# A nanobody against UPF0201 protein Mhar_1586

The target was UPF0201 protein Mhar_1586, from Methanotrichaceae.

Target sequence: MIEVSLRAAVRPTESPEKVAGALEALFPGIEVDAEGGFISGRGGAASLAAFHRLLREQRILDTARSVMLQGVVADAVQFRLNKQAATVGRINFPPEEEPLGSIHVEIRGGPSLIDWLAPRTVDGKPIEEIELEDGDHV

Starting nanobody, numbered sequentially along its chain: QVQLQESGGGLVQAGGSLRLSCAASGTISSFYPMGWYRQAPGKEREFVATIDSEGAADYADSVKGRFTISRDNAKNTVYLQMNSLKPEDTAVYYCAVLDYFSQRPLYWGQGTQVTVSS

Folding the sequences together gives this model.
Amino acid sequence: MIEVSLRAAVRPTESPEKVAGALEALFPGIEVDAEGGFISGRGGAASLAAFHRLLREQRILDTARSVMLQGVVADAVQFRLNKQAATVGRINFPPEEEPLGSIHVEIRGGPSLIDWLAPRTVDGKPIEEIELEDGDHV
Amino acid sequence: QVQLQESGGGLVQAGGSLRLSCAASGTISSFYPMGWYRQAPGKEREFVATIDSEGAADYADSVKGRFTISRDNAKNTVYLQMNSLKPEDTAVYYCAVLDYFSQRPLYWGQGTQVTVSS
Repeated sequence: MIEVSLRAAVRPTESPEKVAGALEALFPGIEVDAEGGFISGRGGAASLAAFHRLLREQRILDTARSVMLQGVVADAVQFRLNKQAATVGRINFPPEEEPLGSIHVEIRGGPSLIDWLAPRTVDGKPIEEIELEDGDHV
Repeated sequence: QVQLQESGGGLVQAGGSLRLSCAASGTISSFYPMGWYRQAPGKEREFVATIDSEGAADYADSVKGRFTISRDNAKNTVYLQMNSLKPEDTAVYYCAVLDYFSQRPLYWGQGTQVTVSS
């Protein structure tokens, strides 16, 4: 079962709607909620469809794989995304803290999750595309 | 394993100031927020302030405007500047590392006593 959790701060110079829009741009269908100066999002496998596609369109699978492997914590994968890039539908993995803060992402999806999102590549092309079993396909 | 060491507590007159520090040792992902909680005698431990690695801070209503949390990621250290202290602020102050999404504490320090005399 895939579980997606998102959280991003709403800085004083930002609108909550813009921050929620950034989450929804990369994870369409994510259920957002505003709480205490933050926007939170929750979703399942369907919320990852656009993100999965964008990783390939932007040709950033190698970067994504490296970031995700470094972000493995217990049975989850944690990483950050650039909030401003997300507002225009672009994925960017910031290496350092961002002035306006990042989108914080946690995905639980079992041992094949990273291979499904960001498979190994040769010349930027996936060696093998896999499918997730017990899909949360909707 | 993460170990947290608080310092900076003590006795201070009402209206005074103290600065607490908490250094973390061990492997801590910068992903995790750090924060402060406090516990007065006979009361439950209560939230005071939290700050994530990117500087987003949150405060309990009872301390807003008087306390400021800050963080030095290079030193894995979090600070709590406490101004305009009141006798009601008297408590043991605990440093914590939190889960970013649930905001629940994962690791605690041993605590440092703050006593505010009237």

No experiments stand behind these structures or binding outcomes; all are computed predictions.

## CDR2 and neighboring CDR1

Against the target, the E54Y variant was predicted to perform far worse than the starting design, which served as the reference. The binder's Glu54 had formed a salt bridge with target Arg80 and hydrogen bonds to target Arg11, Glu98, Ser102 and His104, while resting against Glu97 and Gly101. The variant had no reliable pose, probably because a bulky, neutral tyrosine could not replace a carboxylate in this polar network.

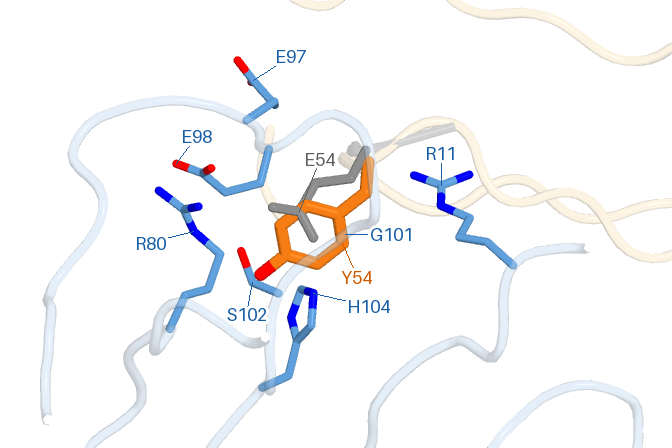
E54Y laid onto the earlier pose near target Arg11, Arg80, Ser102 and His104, with the old side chain gray, the new one orange and target residues blue. Here and below, any dashes link polar atoms that lie close in one sampled model; a bond that most other predictions lack is treated as absent in the text.

A57P seemed to diminish predicted affinity sharply. The binder's Ala57 had made no lasting target contact, and the variant could not be placed with confidence. Proline restricts the backbone, which may have disturbed CDR2 in this particular sequence, but the contacts offered no explanation.

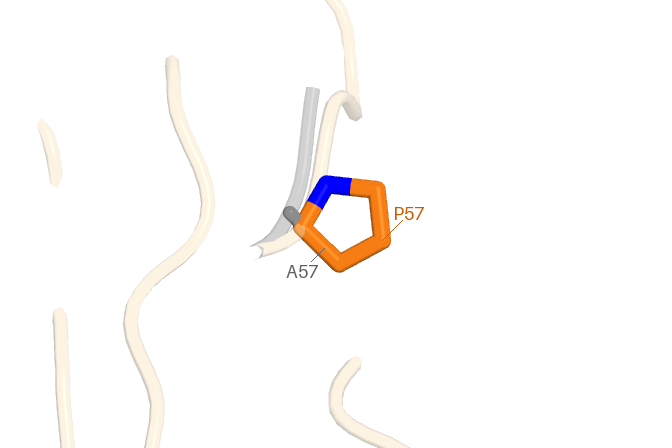
A57P laid onto the earlier pose, with no target residue close enough to draw.

Consider S53A. Relative to the reference, its computed affinity was lowered. The binder's Ser53 had only grazed target Glu97, and the alanine variant's pose was uncertain. The small hydroxyl may have helped shape the turn carrying binder Glu54.

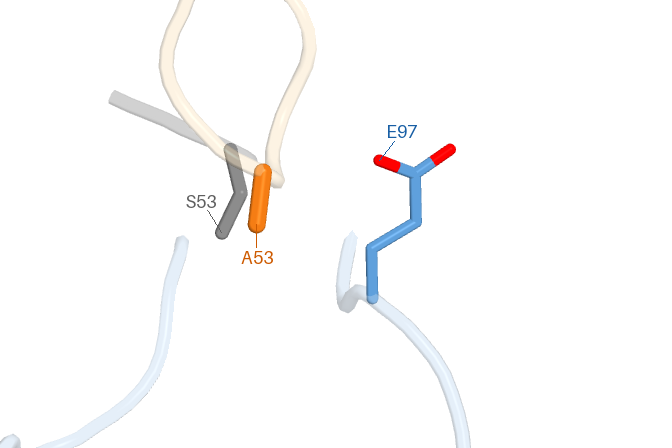
S53A beside target Glu97.

The prediction for F31S was weaker binding. In CDR1, the binder's Phe31 had lain across target Gln78, Phe79, Arg80 and His104. Serine could presumably cover little of that strand surface, and no dependable pose emerged.

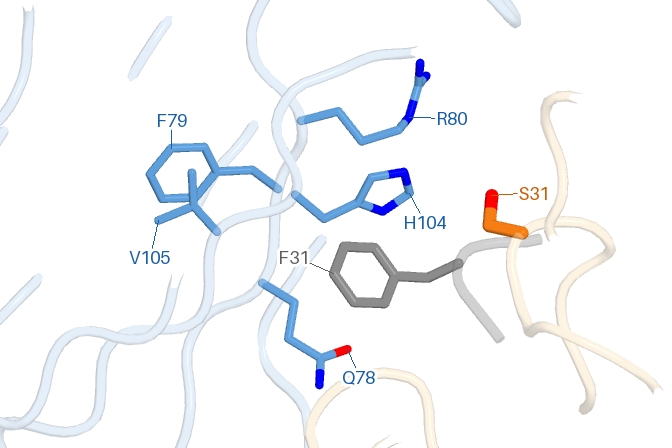
F31S laid onto the earlier pose near target Gln78, Phe79, Arg80 and His104.

## CDR3 and its partner loops

The variant combining E54V and Q103Y was predicted to perform far worse than the reference. Valine removed the charge at binder position 54, while tyrosine replaced Gln103, a CDR3 residue that had leaned on target Arg7. The pose became unreliable, and neither substitution could be blamed separately.

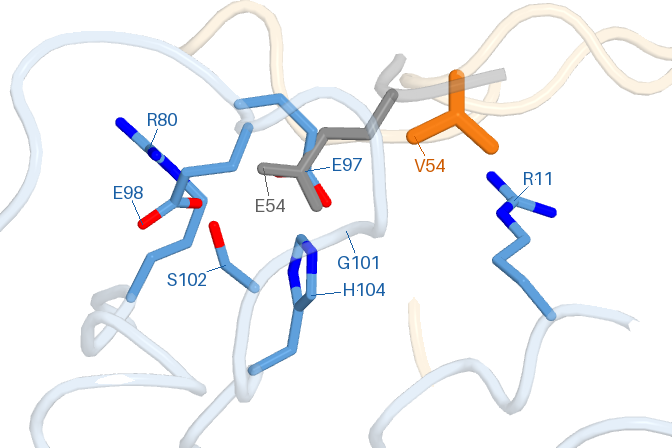
E54V among target Arg11, Arg80, Glu97, Ser102 and His104.

Q103P appeared to reduce modelled affinity greatly. With glutamine no longer present to rest against target Arg7, the binder found no convincing placement. Proline also lacks a backbone amide hydrogen and may have distorted CDR3.

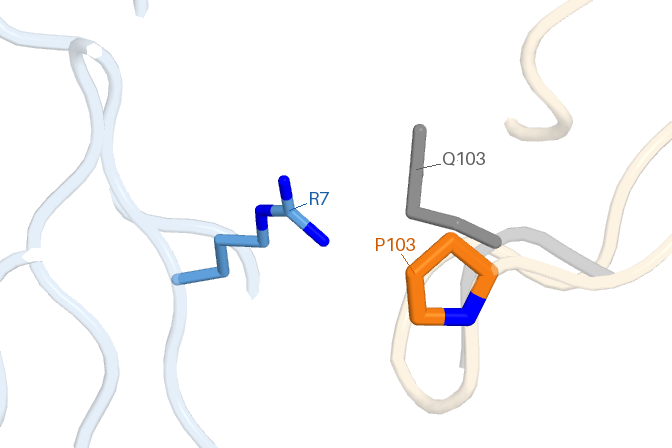
Q103P beside target Arg7.

Next came A56G with Y100Q, and expected affinity fell far below the reference. The binder's Ala56 had touched target Phe38, and its Tyr100 had packed against target Arg7 and His104. Losing a methyl group and an aromatic ring plausibly cost packing at both sites, although the uncertain pose left their shares unknown.

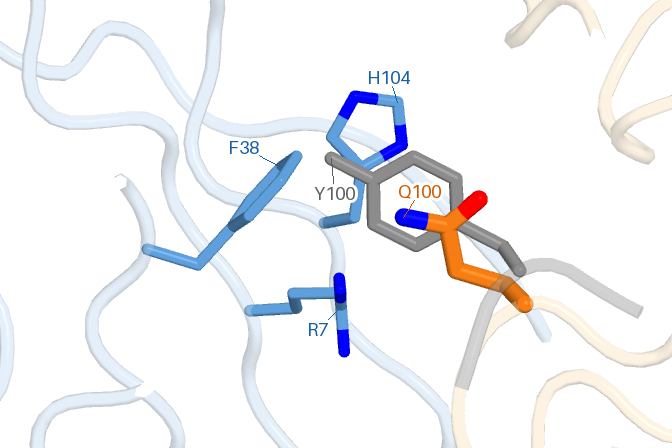
Y100Q near target Arg7, Phe38 and His104.

Y32Q together with E54H was predicted to weaken binding greatly, and gave no trustworthy pose. The binder's Tyr32 had merely brushed target Val73 and Gln78, whereas Glu54 had been deeply engaged. Histidine cannot supply a negative partner for target Arg80, making it the likelier cause, though this pair could not establish that.

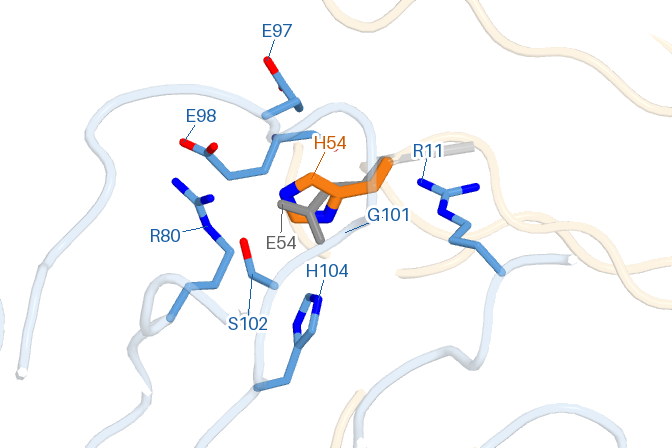
E54H laid onto the earlier pose near target Arg11, Arg80, Ser102 and His104.

Against the target, the Q103R form performed worse than the reference in the prediction. Where glutamine had packed against target Arg7, the new arginine brought a second positive charge close to it. Repulsion was a reasonable explanation.

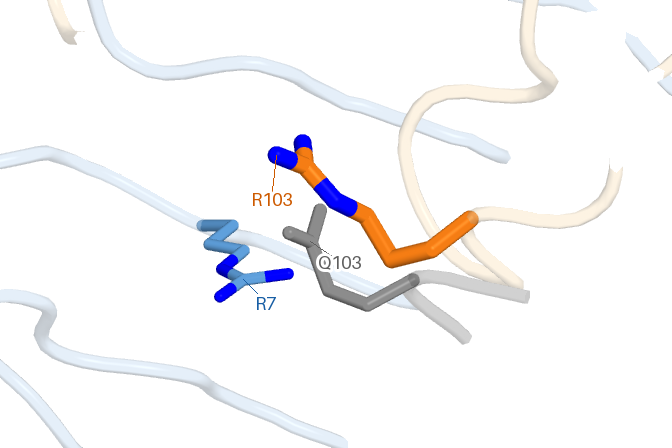
Q103R beside target Arg7.

## The edges of CDR1 and CDR2

S53R seemed to cut computed affinity severely. The binder's Ser53 had sat at the fringe of target Glu97, so a positive charge might have looked suitable, yet no reliable pose resulted. Since alanine had also fared poorly, this turn may have needed a side chain that was both small and polar.

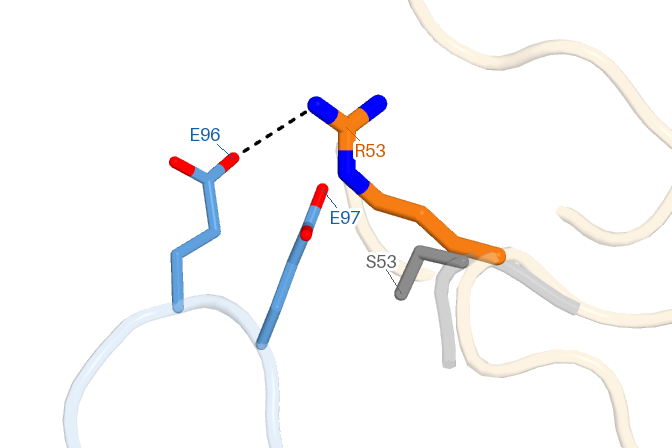
S53R near target Glu96 and Glu97.

With Y32R, predicted affinity was lowered relative to the reference. The binder's tyrosine had only skimmed target Val73 and Gln78, too little contact to explain the variant's uncertain placement. Arginine's length or charge may have been unwelcome here.

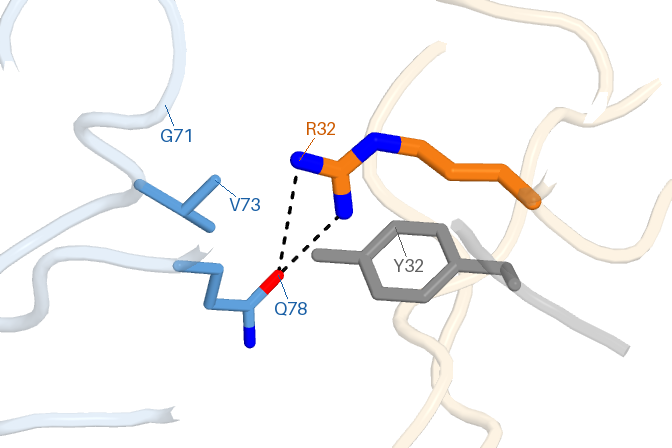
Y32R near target Gly71, Val73 and Gln78.

S30P with P33E was predicted to strengthen binding, and this variant became the reference. Neither original binder residue had held a steady contact; now Pro30 lightly touched target His104, and Glu33 grazed target Phe38. In CDR3, the binder's Tyr100 gained packing on target Phe38, while its Phe101 lost contact with target Leu6 and Arg7. Moving the proline may have reshaped CDR1 and shifted the neighboring loop, but neither substitution was tested alone.

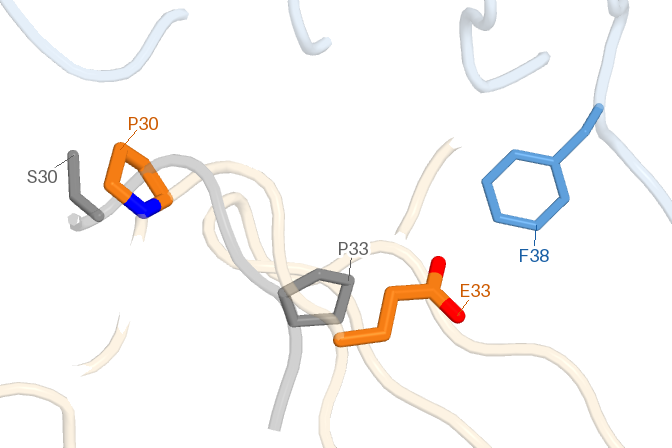
P33E and S30P, with target Phe38.

## Around target Arg7 and Phe38

The Q103E form was predicted to perform worse than the new reference. Glutamate kept glutamine's packing on target Arg7 and added a salt bridge to it. The binder's Glu33 also paired with that arginine, and its Glu54 gained a hydrogen bond to target His104. These attractive contacts did not explain the loss. Perhaps the cost of stripping water from the charges outweighed them.

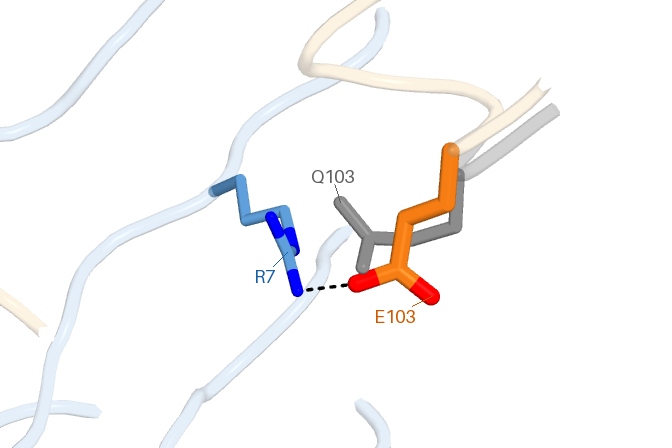
Q103E beside target Arg7.

A57P, now added alongside S30P and P33E, seemed to enhance modelled affinity and was carried forward. Unlike the alanine, Pro57 made slight contact with target Phe38, and the neighboring binder Asp58 began packing on that ring. Proline may have held this stretch of CDR2 in a useful shape. The same substitution had fared very poorly in the starting design, so its effect evidently depended on the CDR1 sequence.

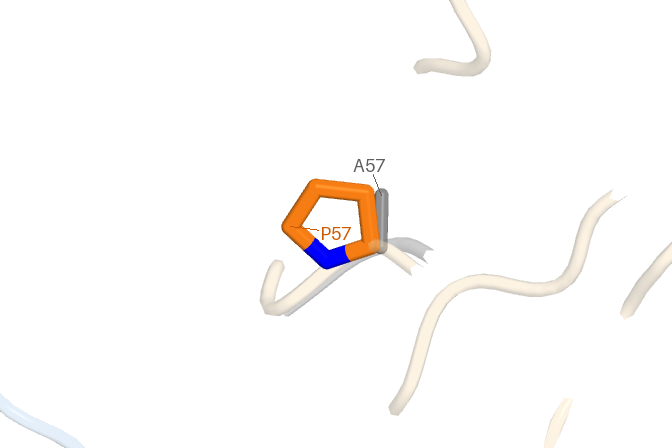
A57P, with no target residue close enough to draw.

Consider A56G on its own. Its expected affinity was lower than that of the reference. Alanine had packed on target Phe38, whereas glycine just reached target Arg11. The binder's Asp52 gained a salt bridge with target Arg11, but its Asp58 lost contact with target Gly36 and Phe38. The missing methyl group and freer backbone probably loosened this edge by more than the new ion pair could repay.

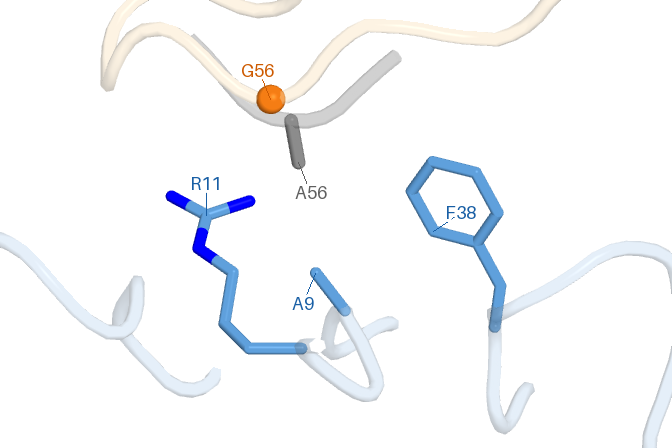
A56G near target Ala9, Arg11 and Phe38.

## CDR1 and the loops on the target's strands

Y32Q alone was predicted to strengthen binding, and it joined the reference. In this background, neither tyrosine nor glutamine held a steady target contact. The binder's Phe101 regained target Leu6 and left Gln78, while its Glu54 lost the hydrogen bond to the backbone of target Glu98. The benefit was presumably indirect, as these shifts did not clearly account for it. This result also cast further suspicion on E54H in the earlier pair, although the background had changed.

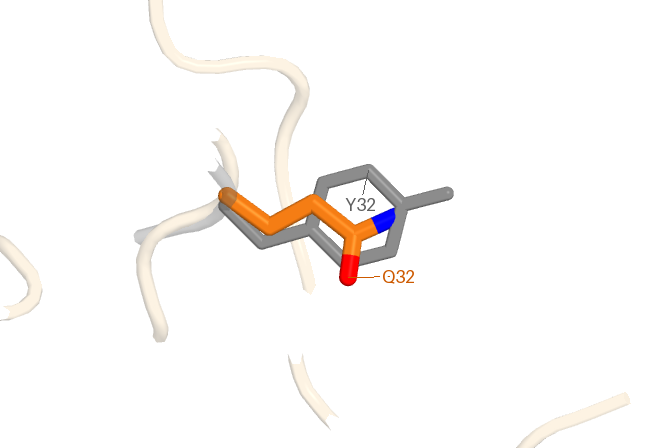
Y32Q, with no target residue close enough to draw.

Against the target, the variant with E54G and F101W was predicted to perform far worse than the reference, and its pose was unreliable. Glycine removed the binder side chain that had paired with target Arg80. Tryptophan enlarged a ring that had lain against target Ser5, Leu6, His104, Val105 and Glu106, possibly crowding it. Either substitution, or both, could have been responsible.

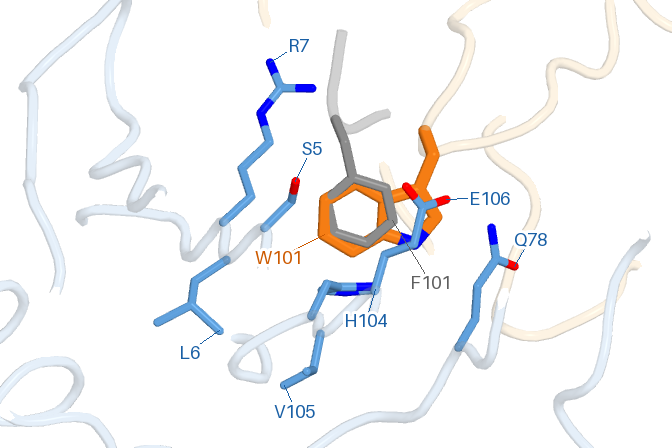
F101W near target Ser5, Leu6, His104, Val105 and Glu106.

## What the predictions favor

The best design carried S30P, Y32Q, P33E and A57P. It had a confidently modelled interface and was predicted to bind far better than the starting nanobody.

Final sequence: QVQLQESGGGLVQAGGSLRLSCAASGTISPFQEMGWYRQAPGKEREFVATIDSEGAPDYADSVKGRFTISRDNAKNTVYLQMNSLKPEDTAVYYCAVLDYFSQRPLYWGQGTQVTVSS

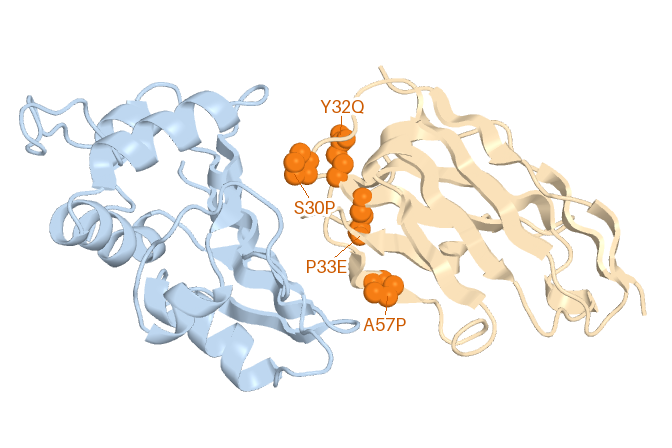
The final complex, with the target pale blue, the binder pale orange and side chains that differ from the start shown as orange spheres.

The predictions favored keeping the binder's Glu54, whose carboxylate paired with target Arg80 within a polar network that included Arg11 and Ser102. Every variant lacking it fared far worse, though only tyrosine was tested alone.

Aromatic binder residues covered the target's strands: Phe31 over Gln78 to Arg80 and His104, Tyr100 against Arg7, Phe38 and His104, and Phe101 over Ser5, Leu6 and His104 to Glu106. The evidence was most direct for Phe31, since the other rings were changed only in paired substitutions. Beside target Phe38, the models preferred the binder's small Ala56, with Asp58 packing nearby. They also preferred small, polar Ser53 and neutral Gln103.

The predictions argued against arginine at binder positions 32 and 53, glycine at 56, and proline or either charge at 103. The gains came from positions with little direct contact, probably through loop shape: Pro30 and Glu33 as a pair, followed by Pro57 and Gln32. Pro57 was favored only once that CDR1 pair was in place.